Q: How does a small helical binder cover a surface where exposed aromatic rings lie beside charged side chains and backbone groups that want hydrogen bonds? The target is an MbtH-like domain-containing protein from Actinomycetes, and the binder has 71 residues.

Target: MLSSNPFDDEQGSFFALINDEGQYSLWPTFAAVPDGWTVALGDPSRGVDGGVSRDEAMEFIDREWTTLQPAGKSHA

Starting binder: SERMRMIRRVYVIDNMVELMAKNADIFGFKSKSDVYDFGYDLLEELVGDPEYEELVEEAKEEIKEIVDKNF

The two are predicted to dock like this:
Amino acid sequence: MLSSNPFDDEQGSFFALINDEGQYSLWPTFAAVPDGWTVALGDPSRGVDGGVSRDEAMEFIDREWTTLQPAGKSHA
Amino acid sequence: SERMRMIRRVYVIDNMVELMAKNADIFGFKSKSDVYDFGYDLLEELVGDPEYEELVEEAKEEIKEIVDKNF
Repeated sequence: MLSSNPFDDEQGSFFALINDEGQYSLWPTFAAVPDGWTVALGDPSRGVDGGVSRDEAMEFIDREWTTLQPAGKSHA
Repeated sequence: SERMRMIRRVYVIDNMVELMAKNADIFGFKSKSDVYDFGYDLLEELVGDPEYEELVEEAKEEIKEIVDKNF
């Protein structure tokens, strides 16, 4: 194990979070969900057991966040 | 399209980096450089492809600005 980054742990457990603006993020299940974000994928009532893999959470976001059209702003 | 998917991943990474910078002590980040490295590594893993090199370079500058503002 060469990294202490929690997002490099392939066996890690994650939520996909969504905010009021319809944006998404990943979050490790061992940390409290930050204010302004709610769980879009996963079951927070089950703690670590309610999370999914990083790849699964990213695949979910790829499917659900299909209307990303910021007002004239993009990373081109 | 795949380009929109890569741009979306950059937005996800931006959001994660902001949250990590605000909560750096919880995640054991000792300096701004630790958070930059987190964001750069994730960006390379999820968006790293020669076709998207310009997107990656622009995203790195954005990550630095986000960390500087929130750390």

A: It has to bury nonpolar surface without stranding polar groups. All structures and outcomes here are model predictions, not experimental findings.

Q: Take N15K with L19S, in the binder's first helix. Asn15 hydrogen-bonds to the target's Tyr24 backbone and touches its Trp37, while Leu19 rests against target Trp27, Pro34 and Trp37.

A: The pair is predicted to destabilize the complex, so the starting design remains the current lead. Lys15 loses the hydrogen bond, Ser19 reaches only target Trp27, and the binder shifts. Either loss could be responsible.

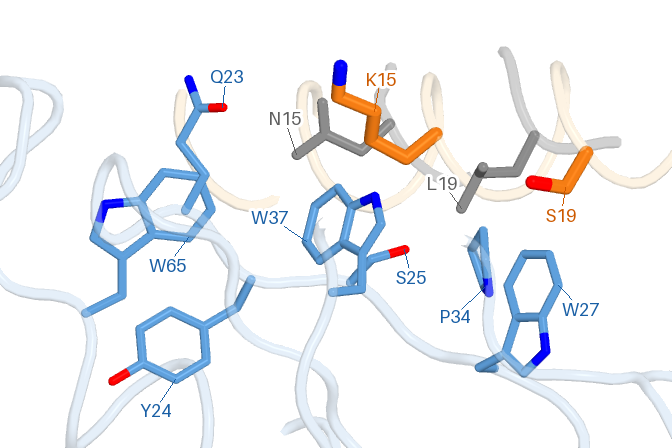
N15K and L19S by target Tyr24, Trp27, Pro34 and Trp37, with old side chains gray, new ones orange and target residues blue. These views use one predicted model apiece and draw its polar contacts as dashes; the text follows the consensus of the predictions, so the two can differ.

Q: What about M16T with M20L? Both methionines touch target Phe7; Met16 also meets its Leu26, and Met20 its Trp27.

A: The predicted effect is neutral, and neither is kept. Those contacts survive, and Thr16 adds a hydrogen bond to the target's Leu26 backbone, without a net gain.

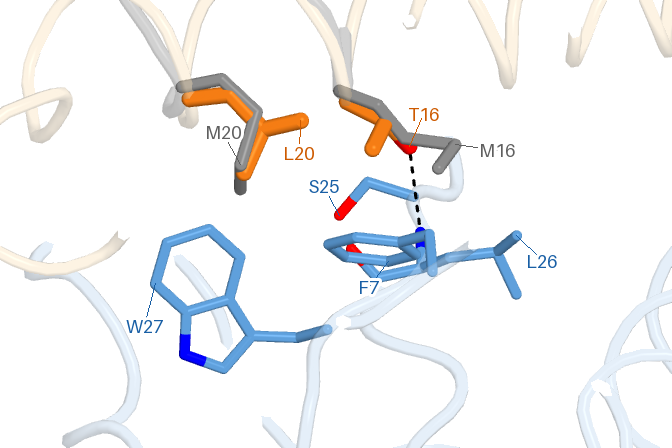
M16T and M20L near target Phe7, Leu26 and Trp27.

Q: And V12T with F38A? Val12 sits against target Met58, Ile61 and Trp65; Phe38, in the second helix, against target Asn5 and Phe7.

A: This mutant is predicted to be harmless, but is not adopted. Thr12 touches target Ser25 and Met58, and Ala38's backbone hydrogen-bonds to target Asn5. Binder Phe27 and Leu42 take over covering target Phe7, which may compensate.

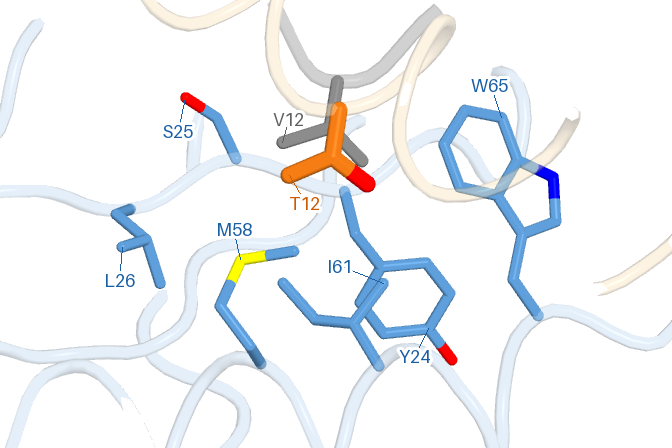
V12T among target Ser25, Met58, Ile61 and Trp65.

Q: How about M16L, F38W and L42M? Met16 and Phe38 share target Phe7, while Leu42 only grazes target Arg54.

A: Predicted stability hardly moves, and the current lead stands. All three new residues touch target Phe7, and Trp38 hydrogen-bonds to target Asn5. This patch seems to accept several nonpolar shapes.

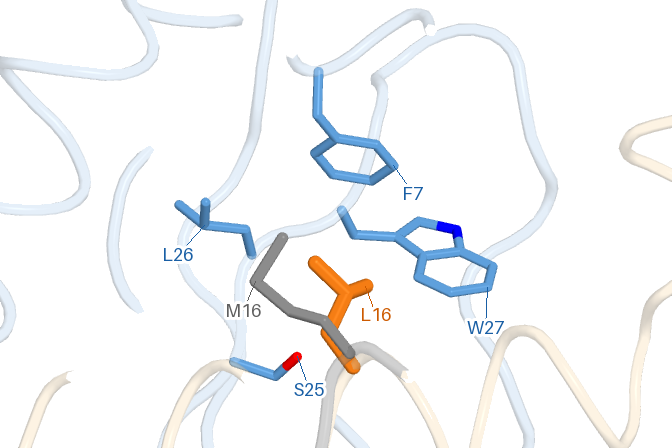
M16L beside target Phe7, Leu26 and Trp27.

Q: Suppose L42M comes with D14E and L55F, at positions lacking lasting target contact?

A: They are predicted to be harmless, and none is retained. Met42 again reaches target Phe7, while Glu14 and Phe55 find no stable partner.

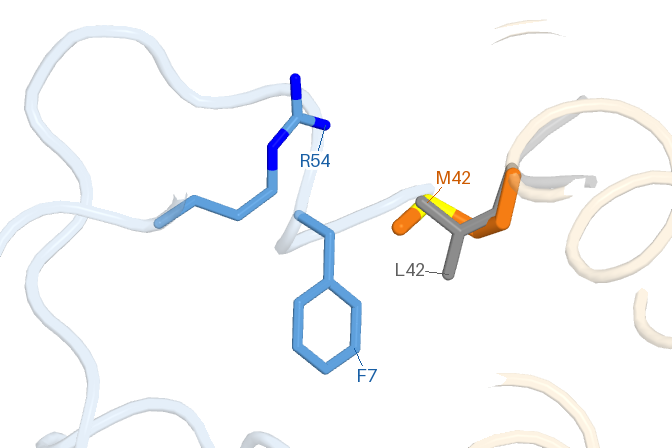
L42M with target Phe7 and Arg54.

Q: What of M16T with L46V? Met16 lies on target Phe7 and Leu26, and Leu46, in the second helix, on target Met58.

A: Together they are predicted to stabilize the complex, and this becomes the current lead. Those contacts persist, Thr16 hydrogen-bonds to the target's Leu26 backbone, and binder Val12 and Asn15 gain contacts along that strand. The helix may sit more snugly, though Thr16 brought no gain alongside M20L.

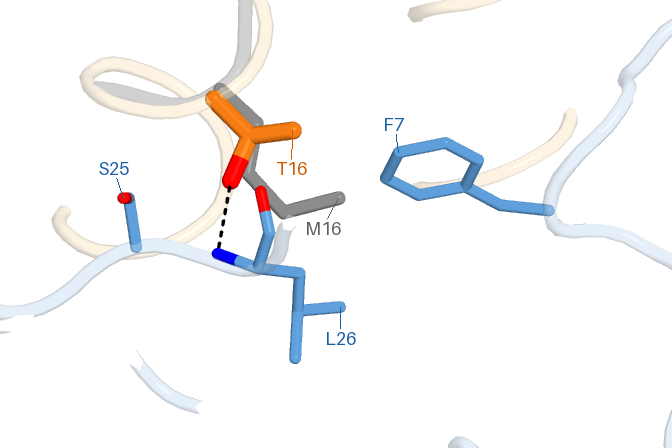
M16T against target Phe7, Ser25 and Leu26.

Q: On that background, consider Y11D with E45Q. Tyr11 touches target Trp65, Pro70 and Lys73. Glu45 forms a salt bridge with target Arg54, but lies near the target's acidic Asp8 and Glu10.

A: The predicted effect is neutral, so both are dropped. Asp11 keeps only target Trp65, and Gln45 hydrogen-bonds to target Arg54. Reduced repulsion might offset the lost packing.

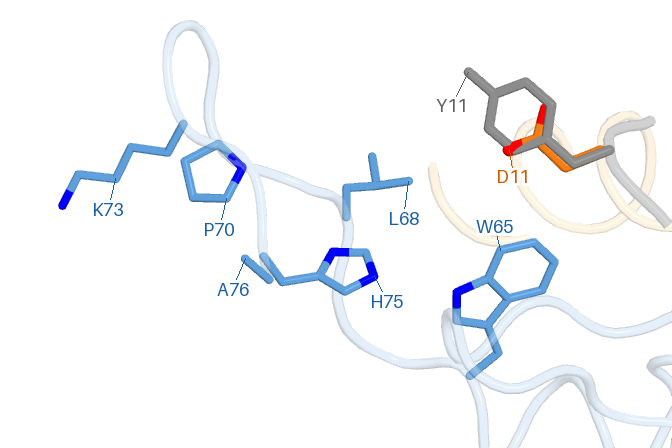
Y11D near target Trp65, Pro70 and Lys73.

Q: What if E45L replaces that glutamate, alongside D41P? Asp41 just brushes target Asn5.

A: The pair is predicted to be harmless, leaving the current lead in place. Leu45 rests on target Asp8 and Arg54, and Pro41 makes little contact. Removing attraction and repulsion together may balance out.

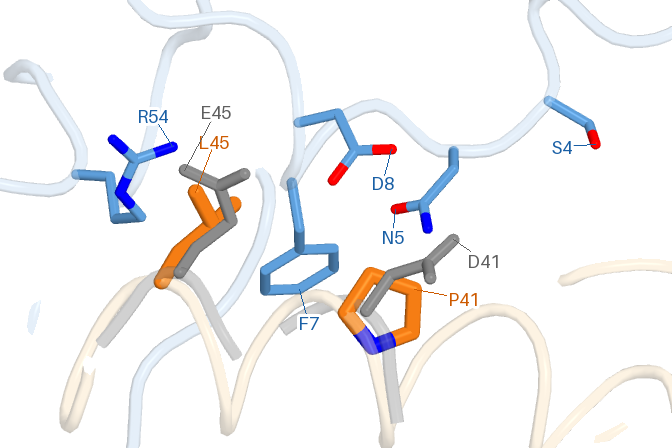
E45L and D41P by target Asn5, Asp8 and Arg54.

Q: And F38Q with E45N? Phe38 now covers target Asn5, Pro6 and Phe7, and Glu45 pairs with target Arg54.

A: Neither gain nor loss is predicted, and neither is carried forward. Gln38 hydrogen-bonds to target Asn5, and Asn45 touches target Arg54. Binder Phe27 picks up target Phe7, perhaps making up for the missing ring.

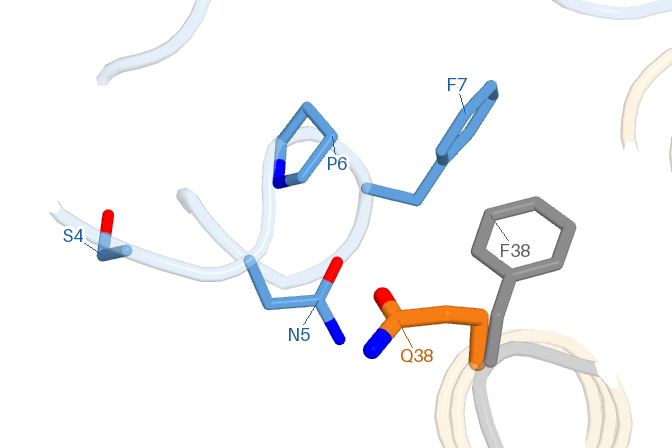
F38Q beside target Asn5, Pro6 and Phe7.

Q: How does the charge reversal E45K fare with E62G and I66K? In the third helix, Glu62 forms a salt bridge with target Lys73, which Ile66 skims.

A: It is predicted to be harmless, and the current lead is unchanged. Lys45 pairs with target Asp8, while Gly62 and Lys66 have no regular partner. The new salt bridge may compensate for those lost.

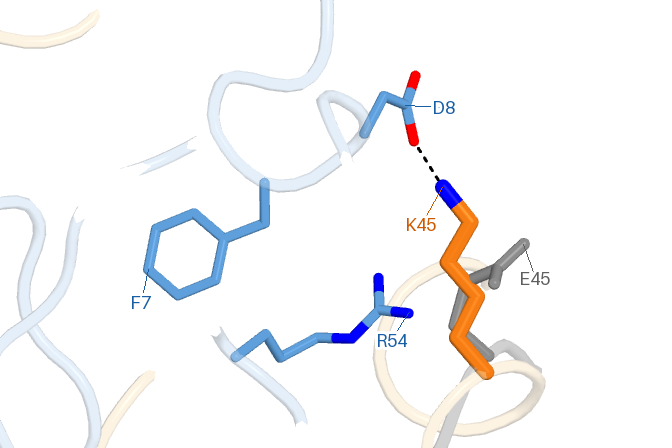
E45K with target Phe7, Asp8 and Arg54.

Q: Take Y11L, L42A and V46I. Tyr11 lies across target Trp65, Pro70 and Lys73, Leu42 now meets target Phe7, and Val46 target Met58.

A: The predicted effect is negative, and the mutant is discarded. Leu11 retains only target Trp65 and Ala42 loses target Phe7, although Ile46 adds target Arg54. Thinner packing is a plausible cause, but the tolerated Y11D argues against blaming the tyrosine's loss alone.

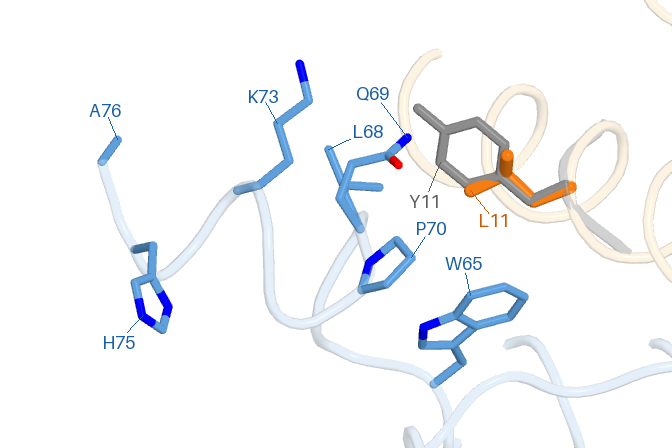
Y11L near target Trp65, Pro70 and Lys73.

Q: What about R9Y, F38Y and L42V? Arg9 touches target Met58 and forms a salt bridge with target Asp62; the other two contact target Phe7.

A: These are predicted to be harmful and are set aside. Tyr9 keeps its neighbors but loses the charge pairing, Tyr38 hydrogen-bonds to the target's Phe7 backbone, and Val42 touches target Arg54 instead. The lost salt bridge or altered packing could explain it.

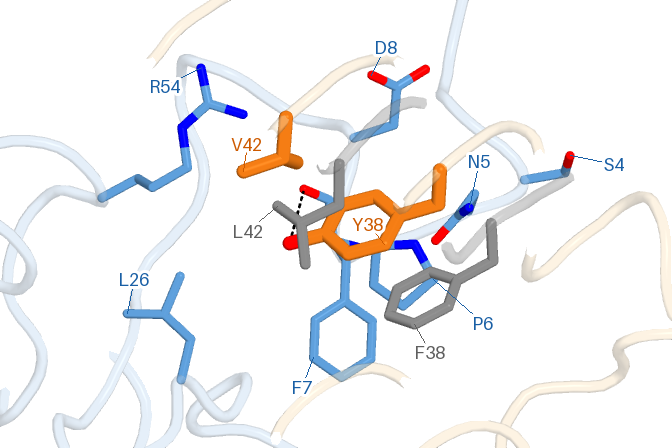
F38Y and L42V around target Asn5, Phe7, Asp8 and Arg54.

Q: And D14F with T16M? Asp14 now pairs with target Lys73, and Thr16 bonds to the target's Leu26 backbone.

A: This is predicted to destabilize the complex, so the current lead stays. Phe14 finds no lasting partner, and Met16 trades that side-chain bond for one from its backbone to target Ser25. Several neutral mutants also lose Asp14's salt bridge, which suggests the missing threonine or an exposed phenylalanine matters more.

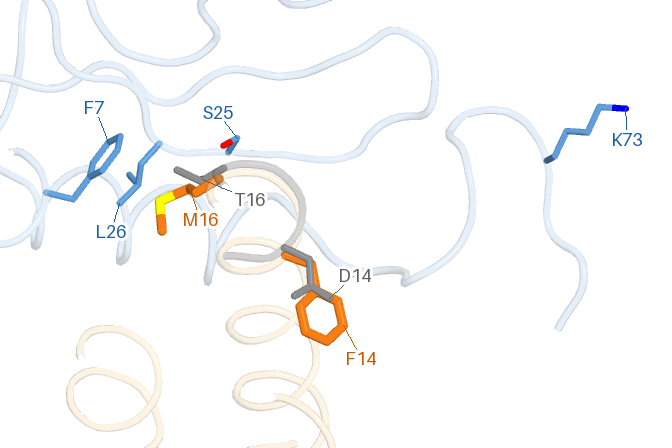
T16M and D14F with target Phe7, Ser25, Leu26 and Lys73.

Q: How about D41Q, E58V and E62S? Asp41 grazes target Asn5, Glu58 grazes target Ser74 and His75, and Glu62 pairs with target Lys73.

A: The predicted effect is neutral, and none is kept. Gln41 hydrogen-bonds to target Asp8, while Val58 and Ser62 stay clear of the target. These third-helix contacts appear dispensable.

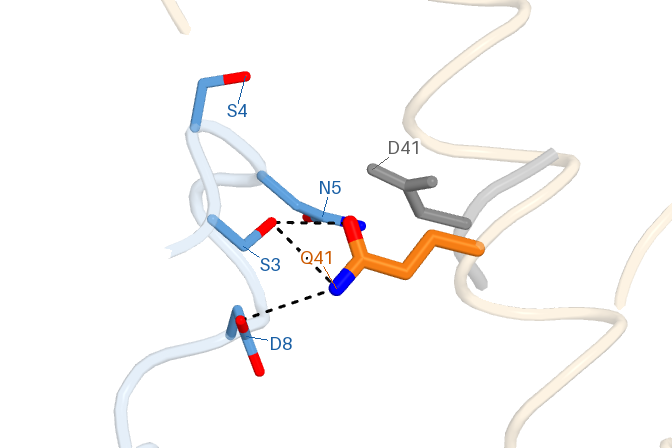
D41Q beside target Asn5 and Asp8.

Q: Consider M20V, F38V and D41E. Met20 touches target Phe7 and Trp27, Phe38 spans target Asn5 to Phe7, and Asp41 hardly reaches target Asn5.

A: The combination is predicted to be helpful and becomes the current lead. Val20 keeps both contacts, Val38 keeps target Phe7, and binder Phe27 joins them on that ring. Compact side chains may fit around it better, even though Glu41 sits near the like-charged target Asp8.

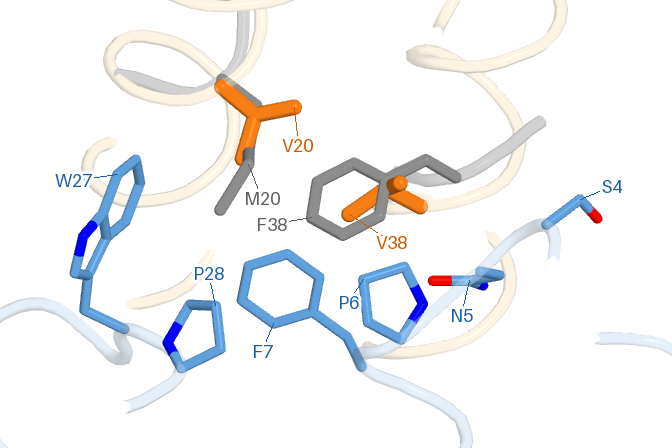
M20V and F38V around target Pro6, Phe7 and Trp27.

Q: What of V12F, V20Y and L42F? Val12 nestles among target Tyr24, Ser25, Met58, Ile61 and Trp65. Val20 meets target Phe7 and Trp27, and Leu42 target Phe7 and Arg54.

A: They are predicted to be harmful and go no further. Each ring finds new contacts, but Phe12 loses target Trp65, Phe42 loses target Phe7, and binder Arg5 loses its salt bridge to target Asp62. The combined bulk probably disturbs the fit.

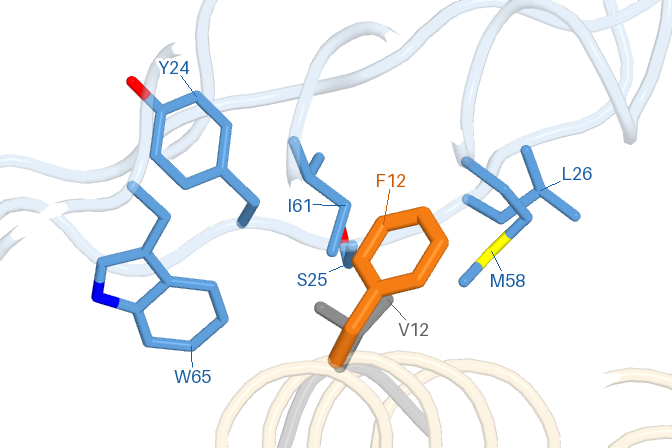
V12F among target Tyr24, Leu26, Met58, Ile61 and Trp65.

Q: And E41N, E45L and V56I? Both glutamates lie near target Asp8, Glu45 pairs with target Arg54, and Val56 has no regular target contact.

A: The predicted effect is positive, making this the current lead. Asn41 hydrogen-bonds to target Asp8, Leu45 leans on target Arg54, and Ile56 stays off the interface. Relief of repulsion is plausible, although similar substitutions were neutral in other combinations, so no single one earns the credit.

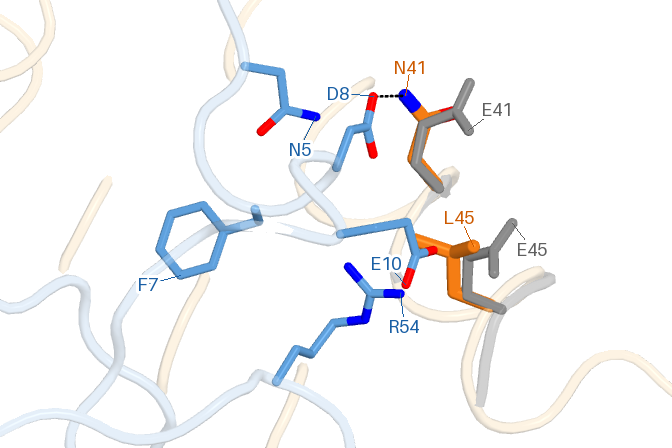
E45L and E41N near target Asp8, Glu10 and Arg54.

Q: What about R5I with R8I? Arg5 forms a salt bridge with target Asp62, and Arg8 lies on target Trp65 and hydrogen-bonds to its backbone.

A: The pair is predicted to stabilize the complex and is carried forward. Each isoleucine keeps its neighbor without the polar bond, and binder Thr16 regains packing against target Leu26. Nonpolar side chains may be cheaper to bury here, but the contacts alone do not explain the gain.

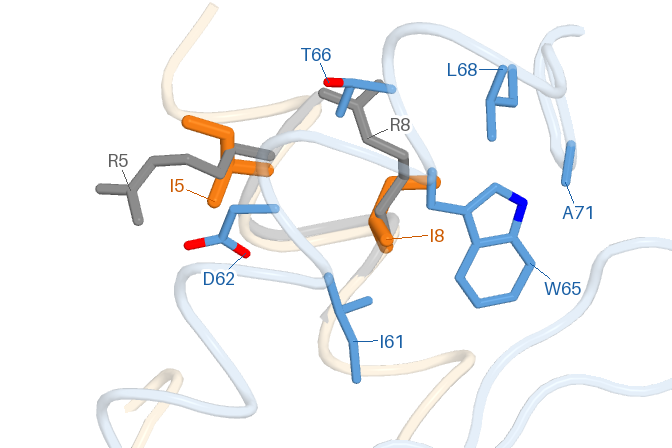
R8I and R5I beside target Asp62, Trp65 and Thr66.

Q: Which design comes out best overall?

A: The one carrying R5I, R8I, M16T, M20V, F38V, D41N, E45L, L46V and V56I. Against the start, its predicted effect is strongly positive, and the interface is modelled with confidence.

Final binder: SERMIMIIRVYVIDNTVELVAKNADIFGFKSKSDVYDVGYNLLELVVGDPEYEELIEEAKEEIKEIVDKNF

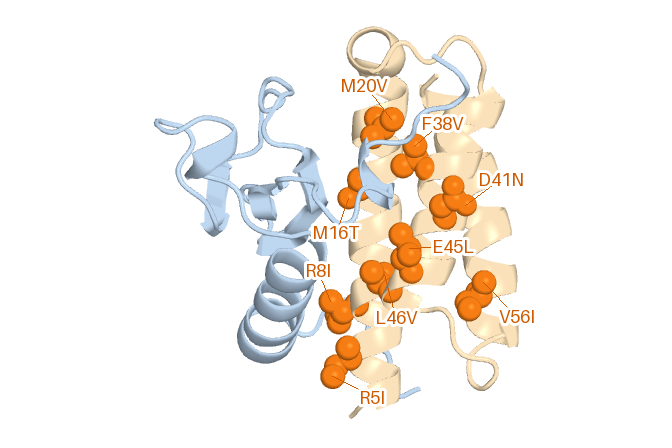
The whole final complex, with the target pale blue, the binder pale orange and side chains that differ from the start as orange spheres.

Q: So what does this target want from a binder?

A: The predictions favor a largely nonpolar first helix, with Ile5, Ile8, Tyr11 and a compact Val12 along the target's Met58 to Trp65 stretch. Binder Leu19 and Phe27, the latter never varied, cover the region around target Trp27. Polar anchors come from binder Asn15 and Thr16, which bond to the target's strand backbone, and binder Arg9, which pairs with target Asp62.

They also favor modest aliphatic side chains at binder positions 20, 38 and 42 around target Phe7, valine at 46 against target Met58, and uncharged residues at 41 and 45 near target Asp8. They disfavor crowding binder positions 12, 20 and 42 with aromatics, shrinking 19 or 42, and removing the polar anchors, though each warning rests on substitutions made in combination.